User: The target is a DUF2931 family protein from Xanthomonadaceae.

Target sequence: MPEDLLEIHRQRDQPSVFARQIVTMRKPARQIALLTLFLTVLSGCLDKTDHYSSLNDARSDRLFERGWLPDMLPPSTYDLEITTSVEVSSGHGRFHFDQGDYPPFSTRLSKYNGVMPKLETYHAAIQQLLEEGYAPNSYASGPTNWIFLCDQKKAVCEFFVWQ

Starting binder sequence: PRAIRDNLRDMQRLRKETIDAVKAGAGSLDDHRRTFAVYAAEYDRLAAEHEANLAQASDEDRANMDQVKLVKMRVIDLLQ

This is the structural model for those sequences.
């Protein structure tokens, strides 16, 4: 029996021993991939995820003073989560709000200017949100840039920040 | 403009040293906090002077003040 296991990956009709090995390797490979992702997060020990129940909680933690979000979110903002990568001065997250607070918030933003974050790892998530119909807006303050991606019906915004 | 460049250099060095300490699992960042207090006080003085003289500020001074503020915010993150 030829050892054409490189081809068997599309293949499942192949010799059963190697097919089972590939399936078994796929499980360890998935576990290795999850472990590698976990180790990558640990290697980036400067990555931090924070959760705030309200704007007041975020302000008490100086989130806006530290420049990760502009201090102009909807007054009803709740369930705010942000993941920051201090070493590369980038971050992303989401927040919810009472739907009626969205129009005033949105008028403080600019039309999306087409600029993507410097971190390419954010690009797929942004594209997915756009494909799901999230409305994009840009914001800038000094050297800091944001994209807000909002779904008004779900009363949620995702955001990405970079410097 | 020399004072602004010096503040930027000092804050950038502190940022790097603080990153290295966090990655090494330092037990305490209190020395870094004390150094930051000195550089942050100088930033406050420079920022007030810069605001008072905005019309006379060069493009270089404006860019450097923006960069010091940004680096200062990242050091605050590191020292939490």
């Amino acid at each position: 029996m030829p050892e054409d296991l490189l081809e068997i990956h599309r293949q499942r009709d192949q010799p059963s021993v190697f097919a089972r090995q590939i399936v078994t390797m796929r499980k360890p490979a998935r576990q290795i991939a999850l472990l590698t992702l976990f180790l990558t997060v640990l290697s980036g020990c400067l990555d931090k995820t924070d959760h705030y129940s309200s704007l007041n909680d975020a302000r008490s933690d100086r989130l806006f003073e530290r420049g990760w979000l502009p201090d102009m979110l909807p007054p009803s903002t709740y369930d705010l989560e942000i993941t920051t990568s201090v070493e590369v001065s980038s971050g992303h997250g989401r927040f919810h709000f009472d739907q009626g607070d969205y129009p005033p918030f949105s008028t403080r933003l600019s039309k999306y200017n087409g600029v993507m974050p410097k971190l390419e790892t954010y690009h797929a998530a942004i594209q997915q949100l756009l494909e799901e119909g999230y409305a994009p807006n840009s914001y800038a303050s000094g050297p800091t840039n944001w994209i807000f991606l909002c779904d008004q019906k779900k009363a949620v915004c995702e955001f990405f920040v970079w410097q | 403009p020399r004072a602004i460049r010096d503040n930027l250099r000092d804050m950038q060095r502190l940022r790097k040293e603080t990153i290295d300490a966090v990655k090494a699992g330092a037990g305490s960042l209190d020395d870094h906090r004390r150094t930051f207090a000195v550089y942050a006080a100088e930033y406050d003085r420079l920022a007030a002077e810069h605001e008072a003289n905005l019309a006379q500020a060069s493009d270089e001074d404006r860019a450097n003040m923006d960069q010091v503020k940004l680096v200062k915010m990242r050091v605050i993150d590191l020292l939490q």

All structures and binding outcomes here are computed, and none has been tested by experiment.

How should K23R/D77E rank against the starting binder, our template?

Advisor: Below it, in the predictions. In the binder's first helix, R23 keeps the salt bridge to target E87 and adds contact with target L46. In its third helix, E77 keeps the aspartate's salt bridge to target R66 and hydrogen bond to target W68. Binder R74 loses touch with target S89, but these small shifts don't clearly explain the drop. The template stays.

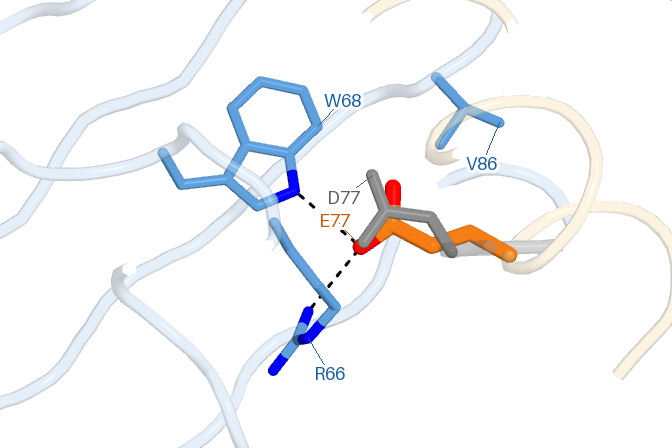
D77E beside target R66, W68 and V86, with the old side chain gray, the new one orange and target residues blue. Dashes in these pictures mark polar contacts in a single prediction; the discussion ignores those that don't recur across predictions.

User: Were the binder to carry E51A/L70I/D77E, how would it fare?

Advisor: It is predicted to bind better, and becomes the template. Position 51, in the second helix, has no steady target contact either way. I70, in the third, rests on target P143 and Q163 as leucine did. The longer E77 keeps its polar bonds and also lies against target R66. D77E appears in the previous design too, so no single change can take the credit.

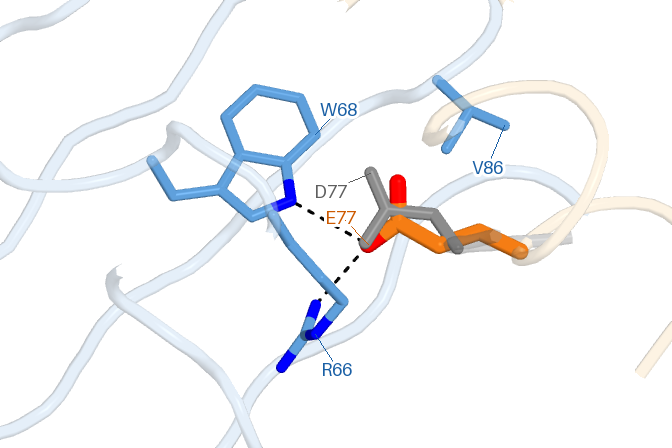
D77E with target R66, W68 and V86.

User: Does K69N/R74Y/Q80W disrupt association with the target?

Advisor: Yes, predicted binding is far worse and the pose changes. Binder positions 69 and 80 make no steady contact before or after. R74, however, hydrogen-bonded to the target's R66 backbone and S89 while lying against W68 and V86. Tyrosine keeps none of this, making it the likeliest cause.

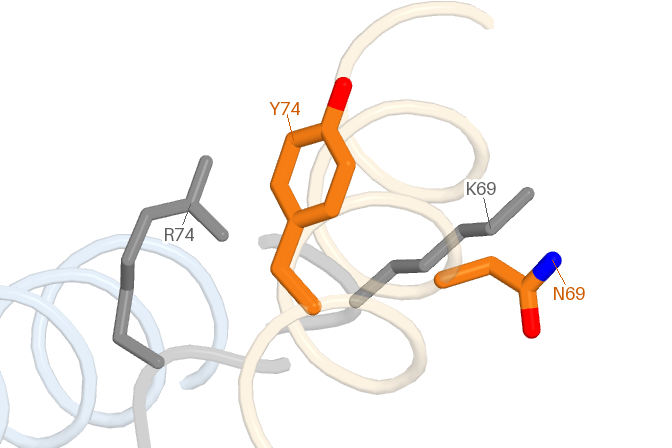
R74Y and K69N, with the old binder laid onto the new pose and no target residue near enough to draw.

User: Does V22N/I70A hold onto the target as well as the template?

Advisor: No, it is predicted to hold far less well, and no reliable pose emerges. Binder V22 covered target L46, and I70 covered target P143 and Q163. A polar asparagine and a short alanine probably weaken packing on both helices at once.

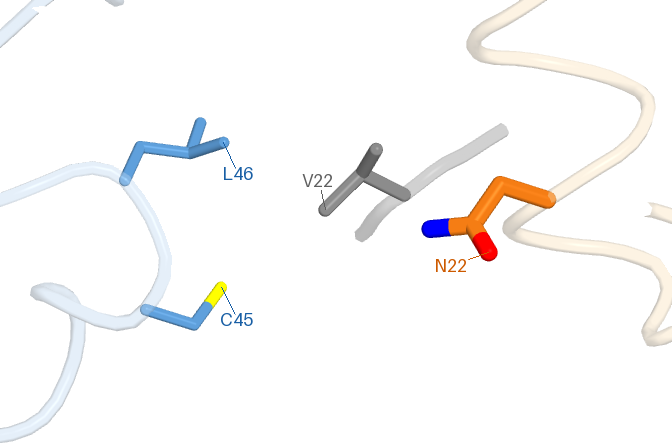
V22N near target C45 and L46, laid onto the template's pose.

User: In deciding what to keep, should we expect R15L/V22A/R74K to bind worse?

Advisor: Yes, far worse, with no dependable model of the complex. Binder R15 hydrogen-bonded to the backbone of target V86 and E87, which a leucine side chain cannot do. Alanine offers target L46 less surface, and lysine keeps R74's charge without its broad, multi-donor tip. Any of these could matter.

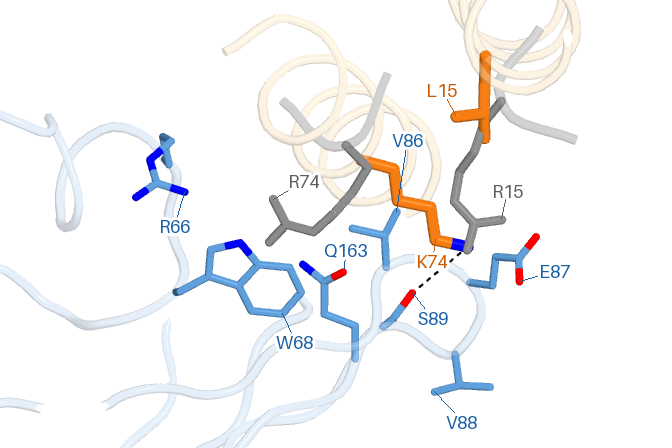
R74K and R15L with target R66, W68, V86, E87 and S89.

User: Where should I19Q/I70L/M73L rank?

Advisor: Far below the template, by prediction, with its placement uncertain. Binder I19 lay against target E87, and M73 against target R66. The starting binder tolerated leucine at 70, so I suspect the more polar Q19 or the branched L73, though neither is tested alone.

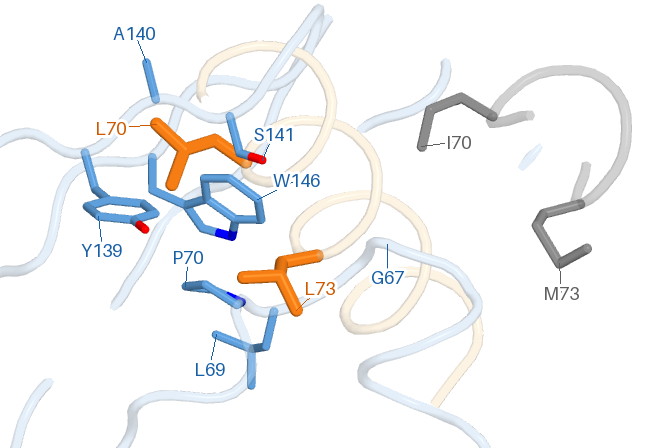
I70L and M73L near target G67, L69, P70 and Y139, laid onto the template's pose.

User: How would a binder carrying V22L/K23D/Q67E fare?

Advisor: Likely far worse, as the prediction settles on no pose. K23D replaces a salt bridge to target E87 with a like charge, a plausible source of repulsion. V22L also enlarges the side chain facing target L46, while binder Q67 only grazed target P143.

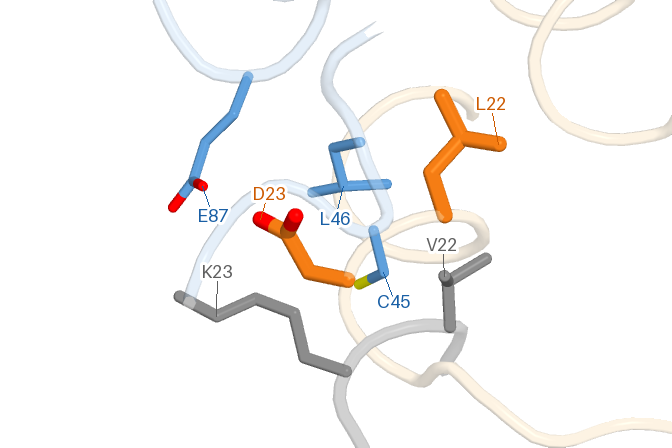
K23D and V22L near target C45, L46 and E87, laid onto the template's pose.

User: Does K23R/K69M/E77F disrupt association?

Advisor: Yes, severely in the prediction, which gives no trustworthy arrangement. Binder R23 could still pair with target E87 in the first design, and K69 had no steady contact. That points toward F77, which can make neither the salt bridge to target R66 nor the hydrogen bond to W68.

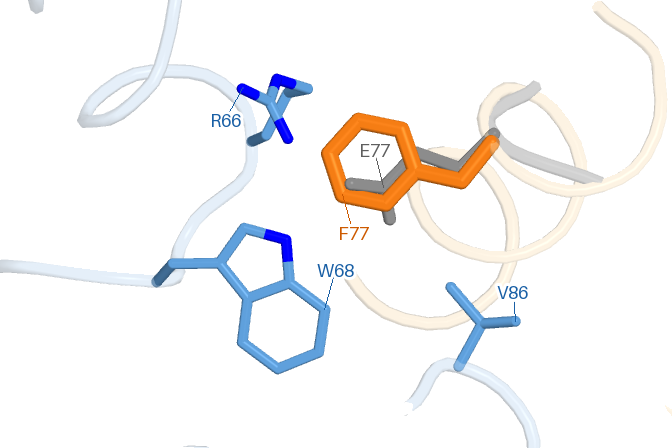
E77F beside target R66, W68 and V86, laid onto the template's pose.

User: Does V22L/I76M/E77I hold on as well as the template?

Advisor: No, its predicted hold is far weaker, with no clear pose. Binder I76 had no steady contact in the template. Isoleucine at 77 again removes the polar bonds to target R66 and W68, suggesting that hydrophobic packing cannot replace them, although V22L may contribute.

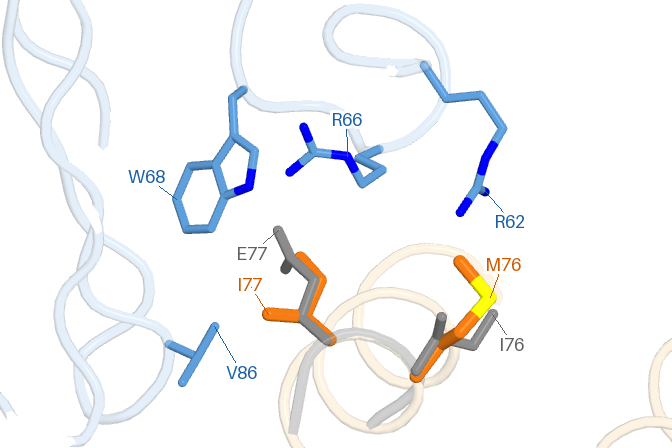
E77I and I76M with target R62, R66, W68 and V86, laid onto the template's pose.

User: Should I19R/D66S bind worse?

Advisor: Yes, far worse is the prediction, and its position is unresolved. Arginine at 19 might seem a good partner for target E87, but binder K23 already supplies that charge, and I19 supplied compact packing. D66S also shortens the third-helix residue touching target G142, so the cause is ambiguous.

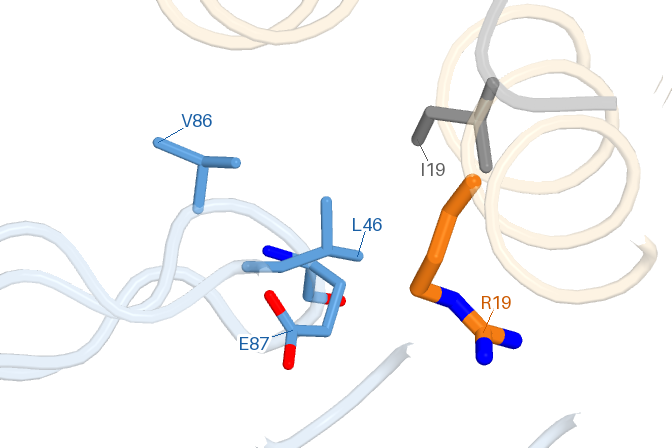
I19R with target L46, V86 and E87.

User: How should I19P/D66N rank?

Advisor: Far below the template, with no convincing computed pose. Proline lacks the backbone NH a helix needs, and probably distorts the binder where it meets target E87. Asparagine at 66 preserves size near target G142 and looks milder, though it removes a charge.

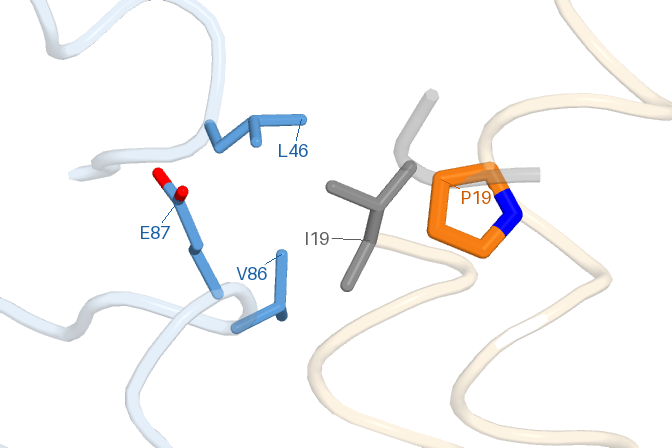
I19P near target L46, V86 and E87, laid onto the template's pose.

User: What if the binder carries I19N/E77Y?

Advisor: It is expected to fare far worse, and cannot be placed reliably. Asparagine removes hydrophobic surface beside target E87. Tyrosine can hydrogen-bond, but it is bulky and lacks the negative charge that paired binder E77 with target R66. Either loss could explain the result.

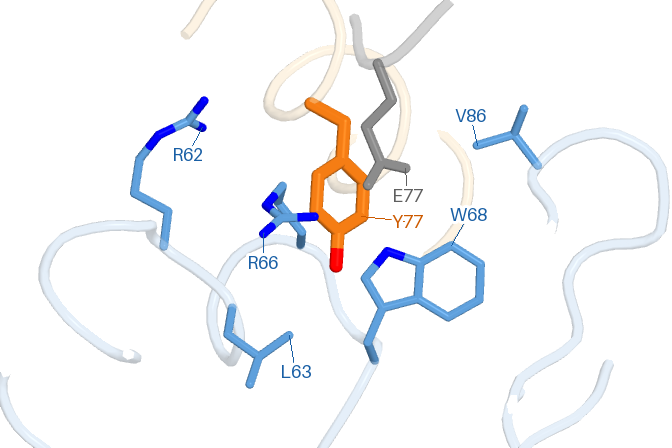
E77Y with target R62, R66, W68 and V86, laid onto the template's pose.

User: Does I76Y/L78N disrupt association?

Advisor: Yes, the predicted loss is large, and no firm pose remains. Binder L78 sat against target V86, a nonpolar contact that asparagine suits poorly. I76 made no steady contact, though a large ring there could crowd the interface.

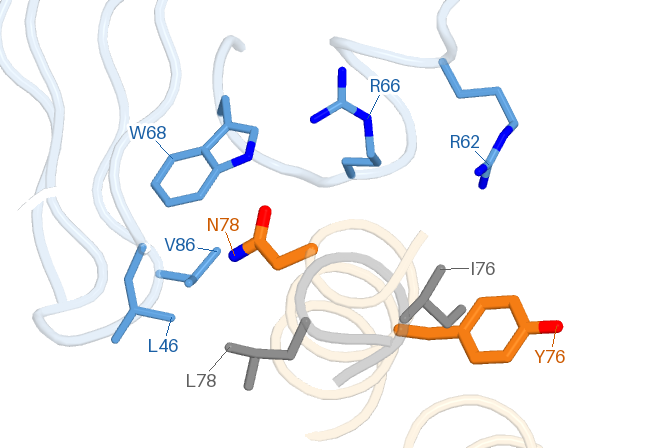
L78N and I76Y with target L46, R62, R66, W68 and V86, laid onto the template's pose.

User: Does K23A/R74Q still hold on as well?

Advisor: No, far less well in the prediction, which leaves its placement in doubt. Alanine gives up the salt bridge to target E87 and the contact with L46. Glutamine is shorter than arginine and probably cannot bridge the target's R66 backbone and S89.

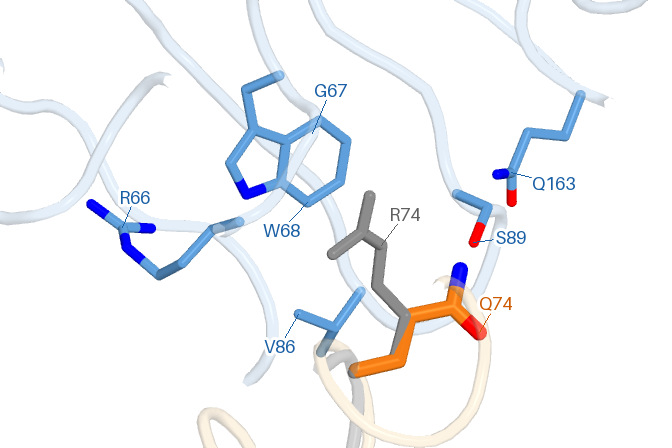
R74Q among target R66, W68, V86, S89 and Q163, laid onto the template's pose.

User: Should A24S/M73E bind worse?

Advisor: No, it is predicted to bind better, and becomes the template. Binder position 24 has no steady contact before or after. M73 only leaned on target R66, whereas glutamate keeps that contact and adds a salt bridge to target R62. Matching this pair of arginines with a second acid is the likely gain, though the two changes aren't separated.

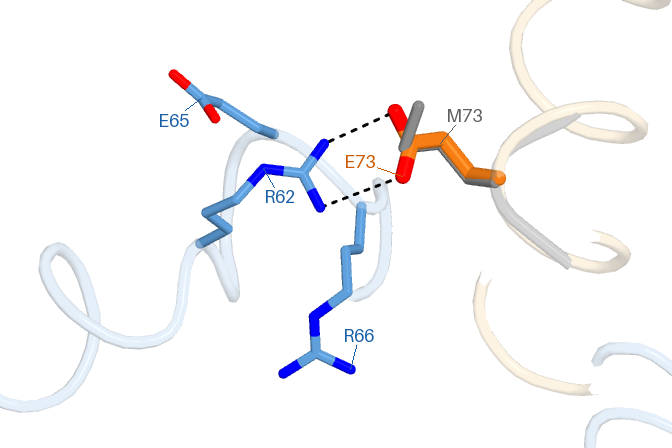
M73E with target R62, E65 and R66.

User: Where should I70F/E73R/Q80R rank against this template?

Advisor: Far below it in predicted binding, despite new contacts. Binder F70 adds target S89 to its partners. R73 hydrogen-bonds to the target's E65 backbone but loses the R62 salt bridge. R80, previously a glutamine without steady contact, pairs with target D50 yet sits near the positive K48 and R66. Binder R15 also loses its bond to target V86, and D66 its contact with G142. Adding positive charge to an already positive patch probably costs more than it gains.

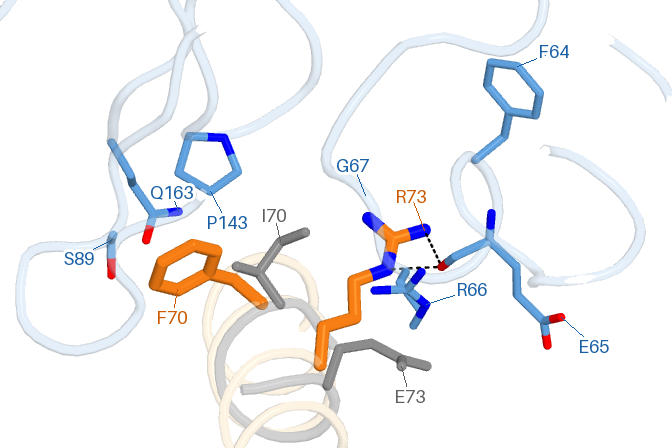
I70F and E73R with target E65, R66, G67, S89, P143 and Q163.

User: How would the binder fare with K23T/R74Y/Q80E?

Advisor: Likely far worse, with no credible predicted pose. Threonine cannot form a salt bridge with target E87, and tyrosine is unlikely to reproduce R74's hydrogen bonds to the target's R66 backbone, S89 and Q163. Any benefit from an acid at the binder's end is hidden by the accompanying changes.

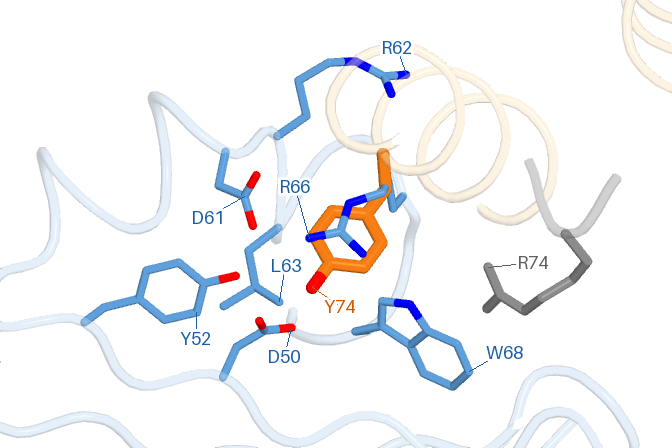
R74Y near target D61, R62, R66 and W68, laid onto the template's pose.

User: Which design is best overall?

Advisor: The one carrying A24S/E51A/L70I/M73E/D77E. It is predicted to bind far better than the starting binder, with a confidently modelled interface.

Final sequence: PRAIRDNLRDMQRLRKETIDAVKSGAGSLDDHRRTFAVYAAEYDRLAAEHAANLAQASDEDRANMDQVKIVKERVIELLQ

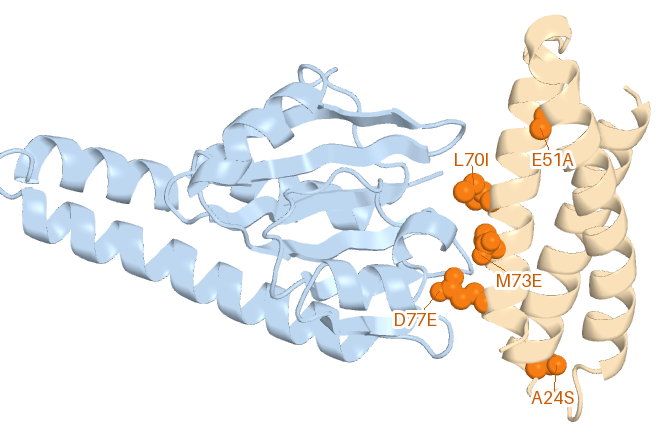
The final complex, with the target pale blue, the binder pale orange and side chains that differ from the start as orange spheres.

User: What does this target want from a binder?

Advisor: The predictions favor two helices with well-matched charges. On the binder's third helix, they favor acids at 73 and 77, facing target R62 and R66, with 77 also hydrogen-bonding to W68. Between them, arginine at 74 ties together the target's R66 backbone, S89 and Q163. Aliphatic side chains at 70 and 78 cover target P143 and V86, while D66 touches G142.

On the first helix, they favor R15 for the backbone of target V86 and E87, lysine at 23 for E87's charge, and compact hydrophobic residues at 19 and 22 against L46.

They disfavor replacing R74, removing the acid at 77, putting polar residues or proline at the hydrophobic positions, placing an acid opposite target E87, and adding positive charge near target R62 and R66. Because every design combines changes, these preferences for individual positions remain inferences.